# Designing a minibinder against adenine phosphoribosyltransferase

The target is adenine phosphoribosyltransferase from Bacillota, possibly one domain of it.

Target sequence: MCRVAPEIVKRLPEVDAIVSAEAKGIPLVHEVSRLLGMNYFVARKSIKPYMENPLTVEVESITTQKKQLLCLNGIDAQKIKGKRVALIDDVISTGSSIAALEKLVEKAGGIVAAKAAILAEGDAVNRTDIIYLEELPLFTD

Starting binder sequence: HPSAREKREARALRRMIFRIYNFVIGAADEQLEELEDDEENEEEKAELRRIRRRAKGLLHLAKKHPHDPFKLDIVLAAIMILAAEVLN

In silico complex, binder last:
Amino acid sequence: MCRVAPEIVKRLPEVDAIVSAEAKGIPLVHEVSRLLGMNYFVARKSIKPYMENPLTVEVESITTQKKQLLCLNGIDAQKIKGKRVALIDDVISTGSSIAALEKLVEKAGGIVAAKAAILAEGDAVNRTDIIYLEELPLFTD
Amino acid sequence: HPSAREKREARALRRMIFRIYNFVIGAADEQLEELEDDEENEEEKAELRRIRRRAKGLLHLAKKHPHDPFKLDIVLAAIMILAAEVLN
């Protein structure tokens, strides 16, 4: 049984929707959304054929020289508009991925009310604008 | 002071974590070896090194809290995600 989702739910402020990025965090987001009784939406890493009027943002990354994207279906953006949103990820480290998700939700007209993860790594441990359950030790060898 | 139930649960969680850890490290090291002479795949190598580093951090966290099922559940959830990443 996963104890992680109930603990995240317990720490979240009032929100109306959940947003995460594909694909690794989807099982966590699904369970959090189930416990809260609300919809969740998933940002994709490329524009997909089924999308209508997609919103996009660029992701800053220090580990790649190629620009990365996050995309949200326009249909999902309309459902997010005016809503208080929690962003959920597995690990927050540099914060570039969660910042891109925040920009995407704001572009859709949503209000980012919380940013949560299972773990924080590196400088993210000291952030006061995120929720995390535990520190992931950083080993550089 | 962990109960007998908590100790049994923690042992089961640690066993699962260790097995998944060995899989993640083995898969990452195998893929890194396959890319050893390929300088055009630096992004993929960087992702594999990140996965490897995070797996080691998660094992350390499990060893720090060997009788705490809640913290071990955190480690299990995170290392299962790493296992999915290394297969991708």

Every structure here is a computed model of binder and target, and every binding outcome is a prediction from those models, not a measurement.

## Helix 3 and the target's N-terminus

What do F70L, D73N, I74L and E85D, all in the binder's third helix, do to the starting design? The variant is expected to be a weaker binder. F70 lies against the target's R3 and E7, while L70 keeps only E7. N73 still touches R3 but has no charge to attract it. L74 gives up the target's L119 and E134 for V4 and I118, keeping L133. D85 retains a salt bridge to the target's K24 and is no longer close to the like-charged D90. Any of the four changes could be responsible, and the start remains the working design.

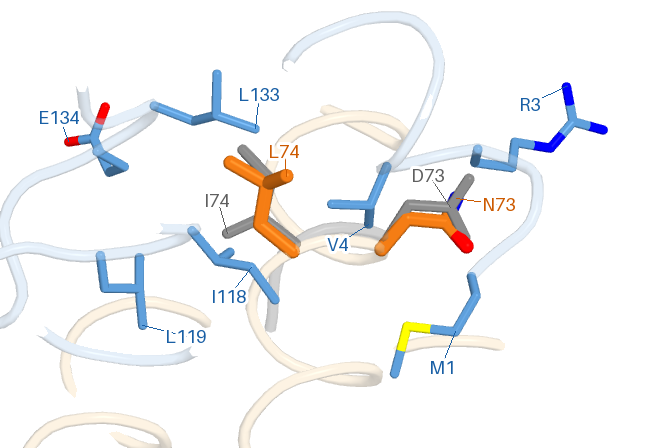
I74L and D73N near the target's R3, V4, I118 and L133, with old side chains gray, new ones orange and target residues blue. Each close-up shows one of several predicted models, with close polar atoms joined by dashes; the text goes by what most predictions agree on, which may be fewer bonds.

What happens with D73E and A77V in the same helix? This pair is expected to make a stronger binder, and it enters the working design. D73 touches only the target's R3. E73, one carbon longer, forms a salt bridge with R3, lies along M1 through V4 and hydrogen-bonds to their backbone. Exposed backbone NH groups near the start of a helix are good partners for a carboxylate, and the extra reach probably brings them within range. V77 rests on the target's I118, which alanine only grazes. The trial does not separate the two changes, though E73 has the richer new contacts.

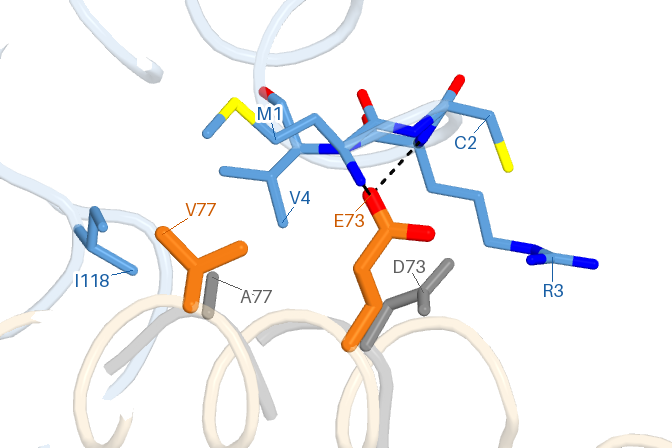
D73E and A77V beside the target's M1, C2, R3, V4 and I118.

How does the design respond to K56F in helix 2 together with F70A in helix 3? It is expected to be a weaker binder, so neither change is kept. F56 settles against the target's F139, which K56 hardly reaches. A70, however, loses the ring's packing on the target's R3 and E7, and the binder's E73 slips away from M1 and V4. A bulky side chain at 70 may help seat the target's N-terminal helix, although F56 could share the blame.

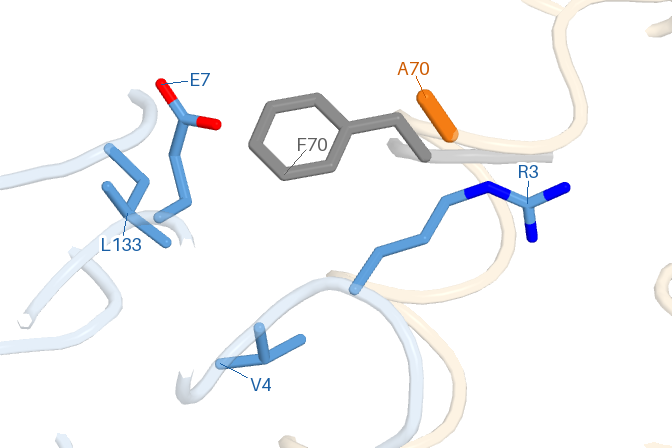
F70A with the target's R3, V4, E7 and L133.

## Position 43 and the start of helix 3

What does E43D, in helix 2, do alone? The variant is expected to be about as strong a binder as the working design, which stays as it is. E43 lies on the target's T64 and hydrogen-bonds to Q68. D43 instead hydrogen-bonds to T63 and makes a backbone hydrogen bond with Q65. One set of polar contacts around this target loop seems to be worth about as much as another.

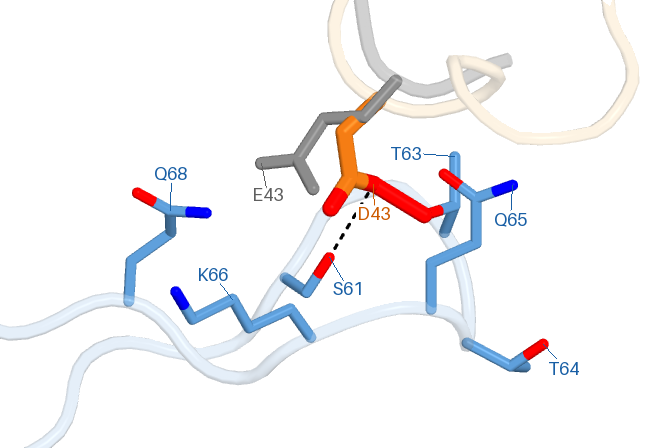
E43D near the target's T63, T64, Q65 and Q68.

And if E43D comes with P69L, F70L and A78T? A stronger binder is expected, and all four changes are carried forward. D43 now just brushes the target's K66. L69 packs against the target's R3, which proline scarcely touches, and L70 covers R3, V4 and E7. Arginine and glutamate have hydrocarbon stems, so leucine can pack on them despite their charged tips. Further along, T78 reaches the target's L119 better than alanine does. Since E43D is neutral alone, the gain probably comes from helix 3, but no single change can claim it. F70L also appears in the first trial, with different companions and the opposite outcome.

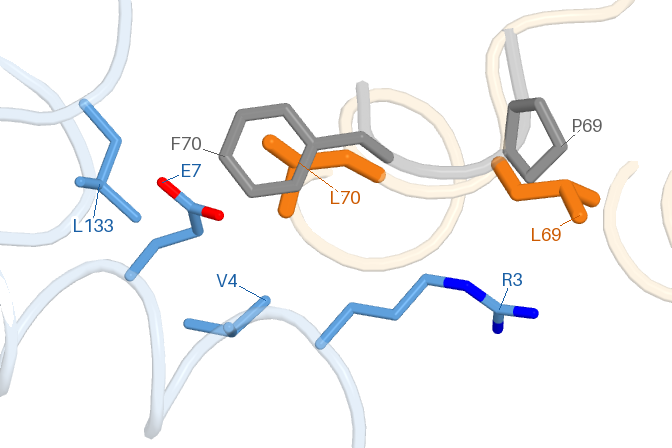
F70L and P69L alongside the target's R3, V4, E7 and L133.

## Helix 2 and the target's C-terminal stretch

What follows from G57M and H60V in helix 2, combined with E73I and I74Y in helix 3? The result is expected to be a much weaker binder and is set aside. No reliable bound arrangement emerges, so only the old contacts offer clues. G57 sits near the target's L136, P137 and F139, where methionine may not fit, and H60 rests on F139. Isoleucine at 73 cannot make glutamate's hydrogen bonds or salt bridge. Tyrosine at 74 brings a large ring to the spot where isoleucine meets the target's I118, L119 and L133.

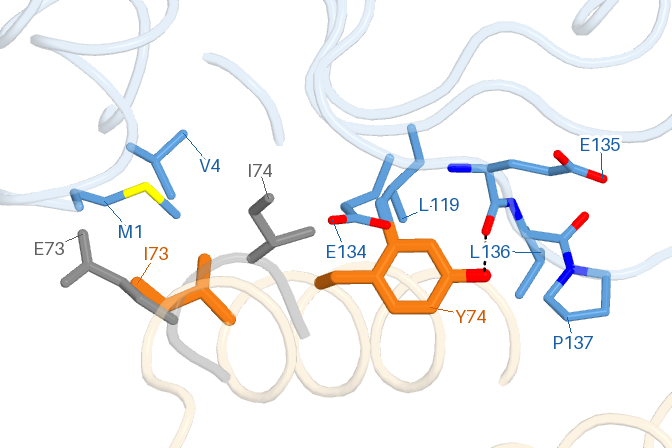
I74Y and E73I with target residues including M1, V4, L119 and E134.

What about R54G and L58V, one turn apart in helix 2? Here too a much weaker binder is expected, with no trustworthy placement on the target, and the working design stands. R54 packs against the target's V91 and L136 and pairs its charge with E121. Glycine can do none of this and also tends to destabilize helices. L58 touches the same L136, which the shorter valine may fail to reach. Together the changes plausibly strip the cover from this hydrophobic residue.

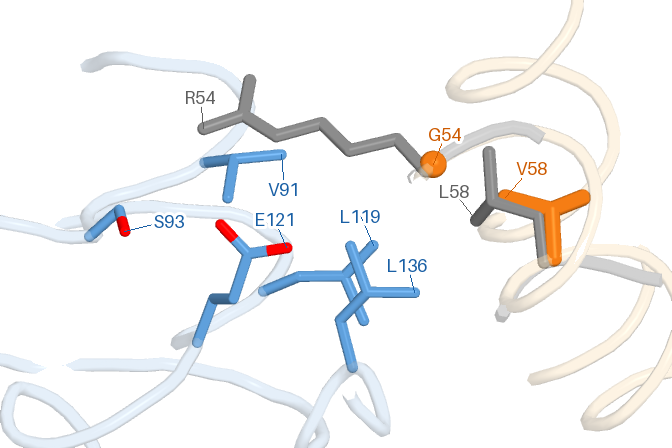
R54G and L58V, laid onto the earlier design's pose, near the target's V91, L119, E121 and L136.

How does a design with R53Q, R54Q, K56H and A84M fare? It is expected to be a much weaker binder and is dropped. Q54 hydrogen-bonds to the target's E121 and still touches L136, but the salt bridge and the V91 contact are gone. Q53 loses arginine's packing on the target's F139, and H56 loses the salt bridge that K56 now makes with D141. In helix 3, M84 touches the target's K24, as alanine does. Removing so much positive charge opposite an acidic stretch is a likely cause, though the changes are not tested separately.

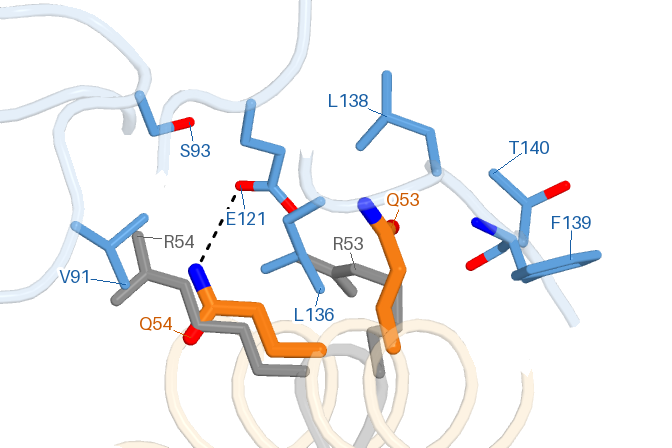
R54Q and R53Q near the target's V91, E121, L136 and F139.

## Along helix 3

What is the effect of L69H together with E73D? The pair is expected to give a weaker binder and is not adopted. H69 lies against the target's R3, as leucine does. D73 keeps the salt bridge to R3 but loses the backbone hydrogen bonds and the packing on M1, C2 and V4. The binder's V77 also leaves the target's I118. Histidine may play a part, but the contacts suggest that position 73 needs reach as well as negative charge.

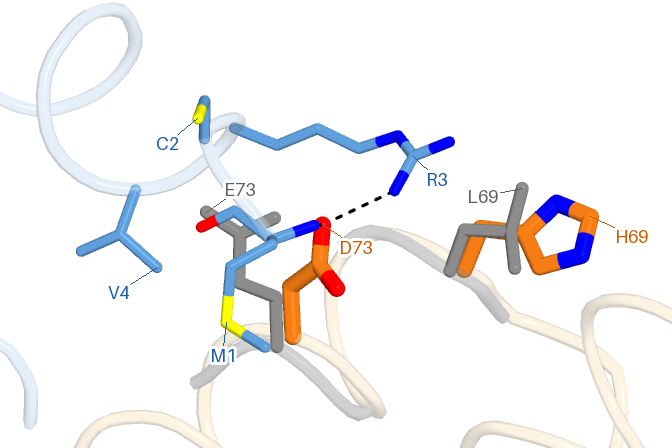
E73D and L69H beside the target's M1, C2, R3 and V4.

Where do D43S, R53Q, K56Y and I74Y lead? They are expected to produce a weaker binder, leaving the working design unchanged. S43, like D43, makes only glancing contact. Q53 packs on the target's L138 and F139 and hydrogen-bonds to the F139 backbone. Y56 trades the D141 salt bridge for packing on F139. Y74 keeps the target's I118 and L133 and adds V4 and E134, but loses L119. With so many new contacts, the cause is unclear; the lost salt bridge and the altered fit at 74 are both candidates.

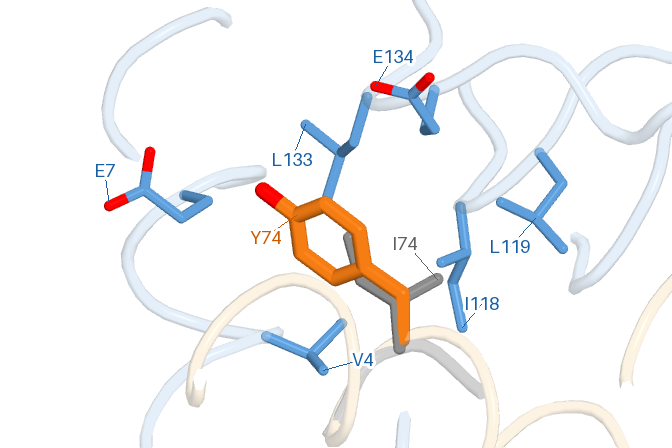
I74Y among the target's V4, I118, L119, L133 and E134.

What comes of D43L, R54S, T78Q and I81T? A weaker binder is expected, and none of them is kept. L43 finds no lasting partner, and S54 is too short to do more than skim the target's E121 and L136. Q78 touches the target's I118 as well as L119, while T81 holds K24 but loses D90. The binder's E85 gains a salt bridge to K24 and moves away from D90, which is evidently not enough. Losing R54 is a plausible cause, shared with two earlier trials.

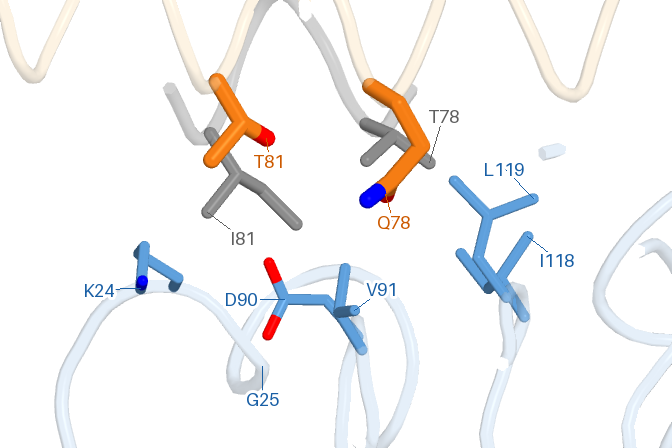
T78Q and I81T near the target's K24, D90, I118 and L119.

What does E85M do by itself? It is expected to make a stronger binder and joins the working design. E85 lies against the target's K24, but its negative charge is also close to D90. The uncharged M85 packs on the target's E22 instead. Relief of repulsion is a reasonable explanation, perhaps helped by methionine's flexible, nonpolar chain. D85 also avoids D90 in the first trial, but the other changes there obscure its effect. The gain comes even though the binder's V77 loses touch with I118, so that contact seems dispensable.

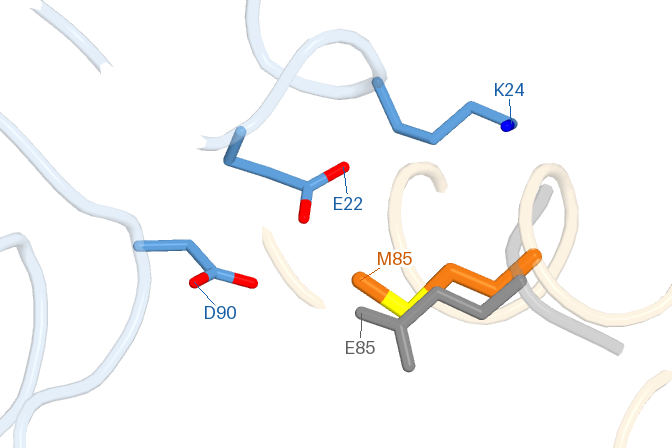
E85M with the target's E22, K24 and D90.

## Positions 54 to 61 of helix 2

Does H60Y alone alter the prediction? The variant is expected to be neither a stronger nor a weaker binder to any clear degree, and it is not taken up. Histidine and tyrosine both lie against the target's P137 and F139. Either flat ring appears to serve against proline and phenylalanine.

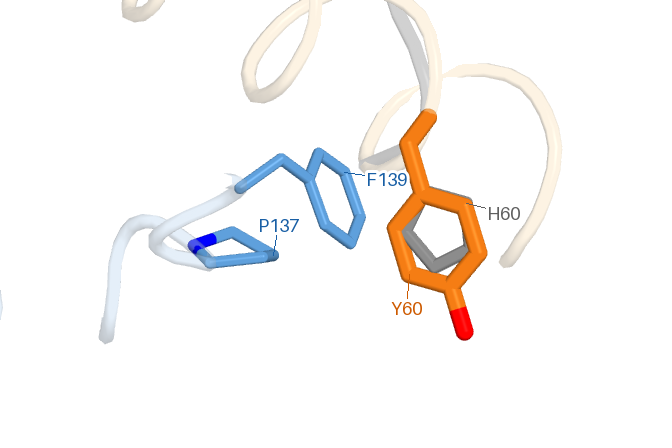
H60Y next to the target's P137 and F139.

What if H60Y is combined with R5A, E42A and L61I? This variant is expected to be a stronger binder and becomes the working design. Position 5, in helix 1, has no steady contact with the target before or after. A42 gives up a contact with the target's Q65, and Y60 keeps P137 and F139. The notable shift is at 61, where leucine touches the target's E134 but isoleucine packs on the nonpolar L136 and P137. Elsewhere, the binder's L58 gains packing on L119, R54 on E121, and I74 on E134. A better seating of helix 2 through I61 would fit these contacts, but that change is never isolated.

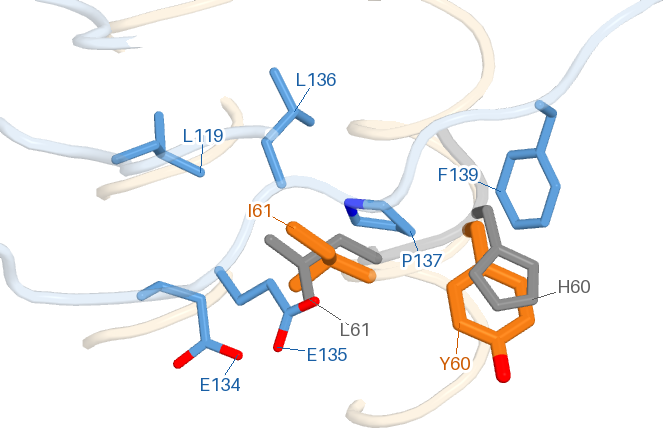
L61I and H60Y near the target's E134, L136, P137 and F139.

What does R54A do on its own? A weaker binder is expected, so arginine stays. R54 packs against the target's V91, E121 and L136 and forms a salt bridge with E121, whereas alanine only grazes L136. This trial isolates the position, and it agrees with the glycine, glutamine and serine variants. Arginine probably does two jobs, covering nonpolar surface with its stem and pairing with the acid through its tip.

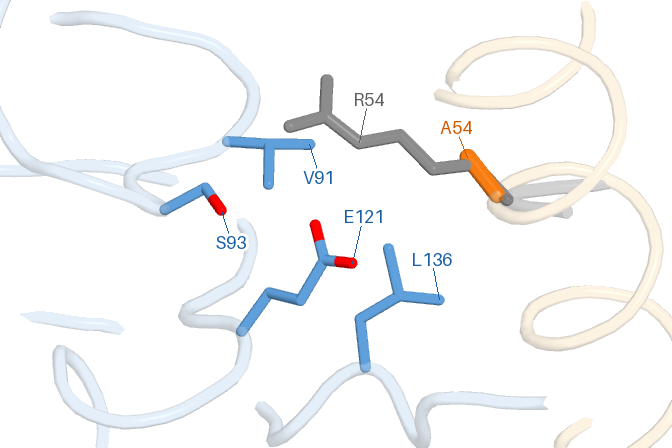
R54A with the target's V91, S93, E121 and L136.

## Across helices 2 and 3

How do L58K, I61D, E73D and I81V act together? The design is expected to be a much weaker binder and is discarded; the model cannot place it with confidence. L58 and I61 cover the target's L119, L136 and P137, where charged replacements would probably pay a price for shedding water. D73 shortens the side chain that reaches the target's N-terminal backbone, and V81 trims the one lying on K24 and D90. How the loss divides among them is unknown.

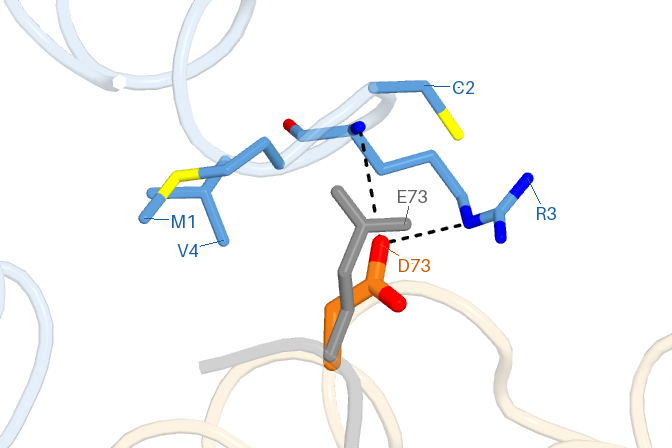
E73D beside the target's M1, C2, R3 and V4.

What results from K56R, L69F, E73K and T78I? This set is expected to yield a much weaker binder and is not carried forward. K73 puts a positive charge near the target's R3, loses the salt bridge and backbone hydrogen bonds, and hardly touches C2 and V4. F69 makes no steady contact, and the binder's E9 and L70 also lose R3. R56 keeps its charge but not the salt bridge to the target's D141. I78 extends its packing from L119 to D90, V91 and I118, yet this does not compensate. The charge reversal at 73 is the leading suspect, since the contacts around R3 unravel together.

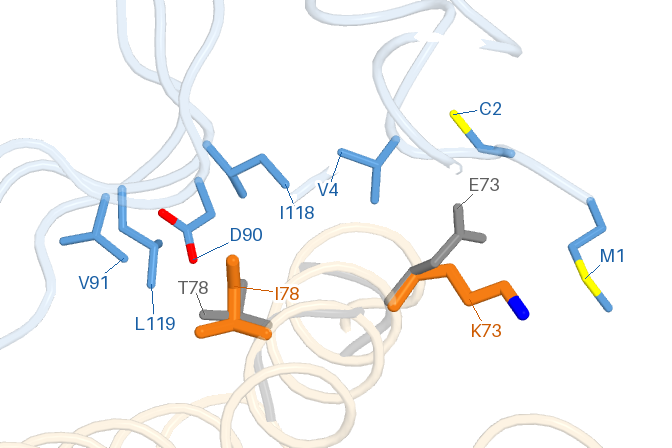
E73K and T78I near the target's C2, V4, D90, V91, I118 and L119.

## What this target wants from a binder

The best design carries R5A, E42A, E43D, H60Y, L61I, P69L, F70L, D73E, A77V, A78T and E85M. It has a confidently modelled interface and is expected to be a much stronger binder than the start.

Final binder sequence: HPSAAEKREARALRRMIFRIYNFVIGAADEQLEELEDDEENADEKAELRRIRRRAKGLLYIAKKHPHDLLKLEIVLVTIMILAAMVLN

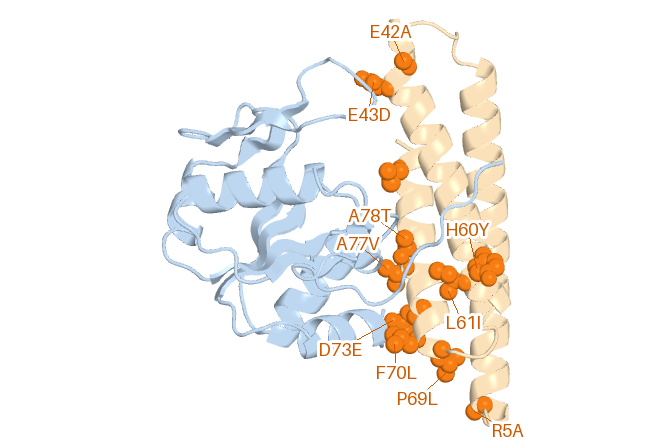
The final complex, with the target pale blue, the binder pale orange and side chains that differ from the start as orange spheres.

At the target's N-terminus, the predictions favor glutamate at binder position 73, long enough to reach the backbone of M1 through V4 while pairing with R3. Leucines at 69 and 70 and a salt bridge from the binder's E9 complete the contacts around R3.

On the target's nonpolar patch of I118, L119, L133, L136 and P137, they favor aliphatic side chains: the binder's L58, I61 and I74, with T78 alongside. Arginine at 54, bridging to the target's E121, has direct support from a single change. Position 60 accepts histidine or tyrosine, and the binder's K56 and K71 pair with the target's D141 and E134.

Near the target's K24 and D90, the predictions favor uncharged methionine over glutamate at 85, with isoleucine retained at 81. Position 43 accepts either acid.

They disfavor replacing R54 and, on the evidence of combined changes, shortening E73 or removing its negative charge, shrinking 70 to alanine, putting tyrosine at 74, or placing charges at 58 and 61.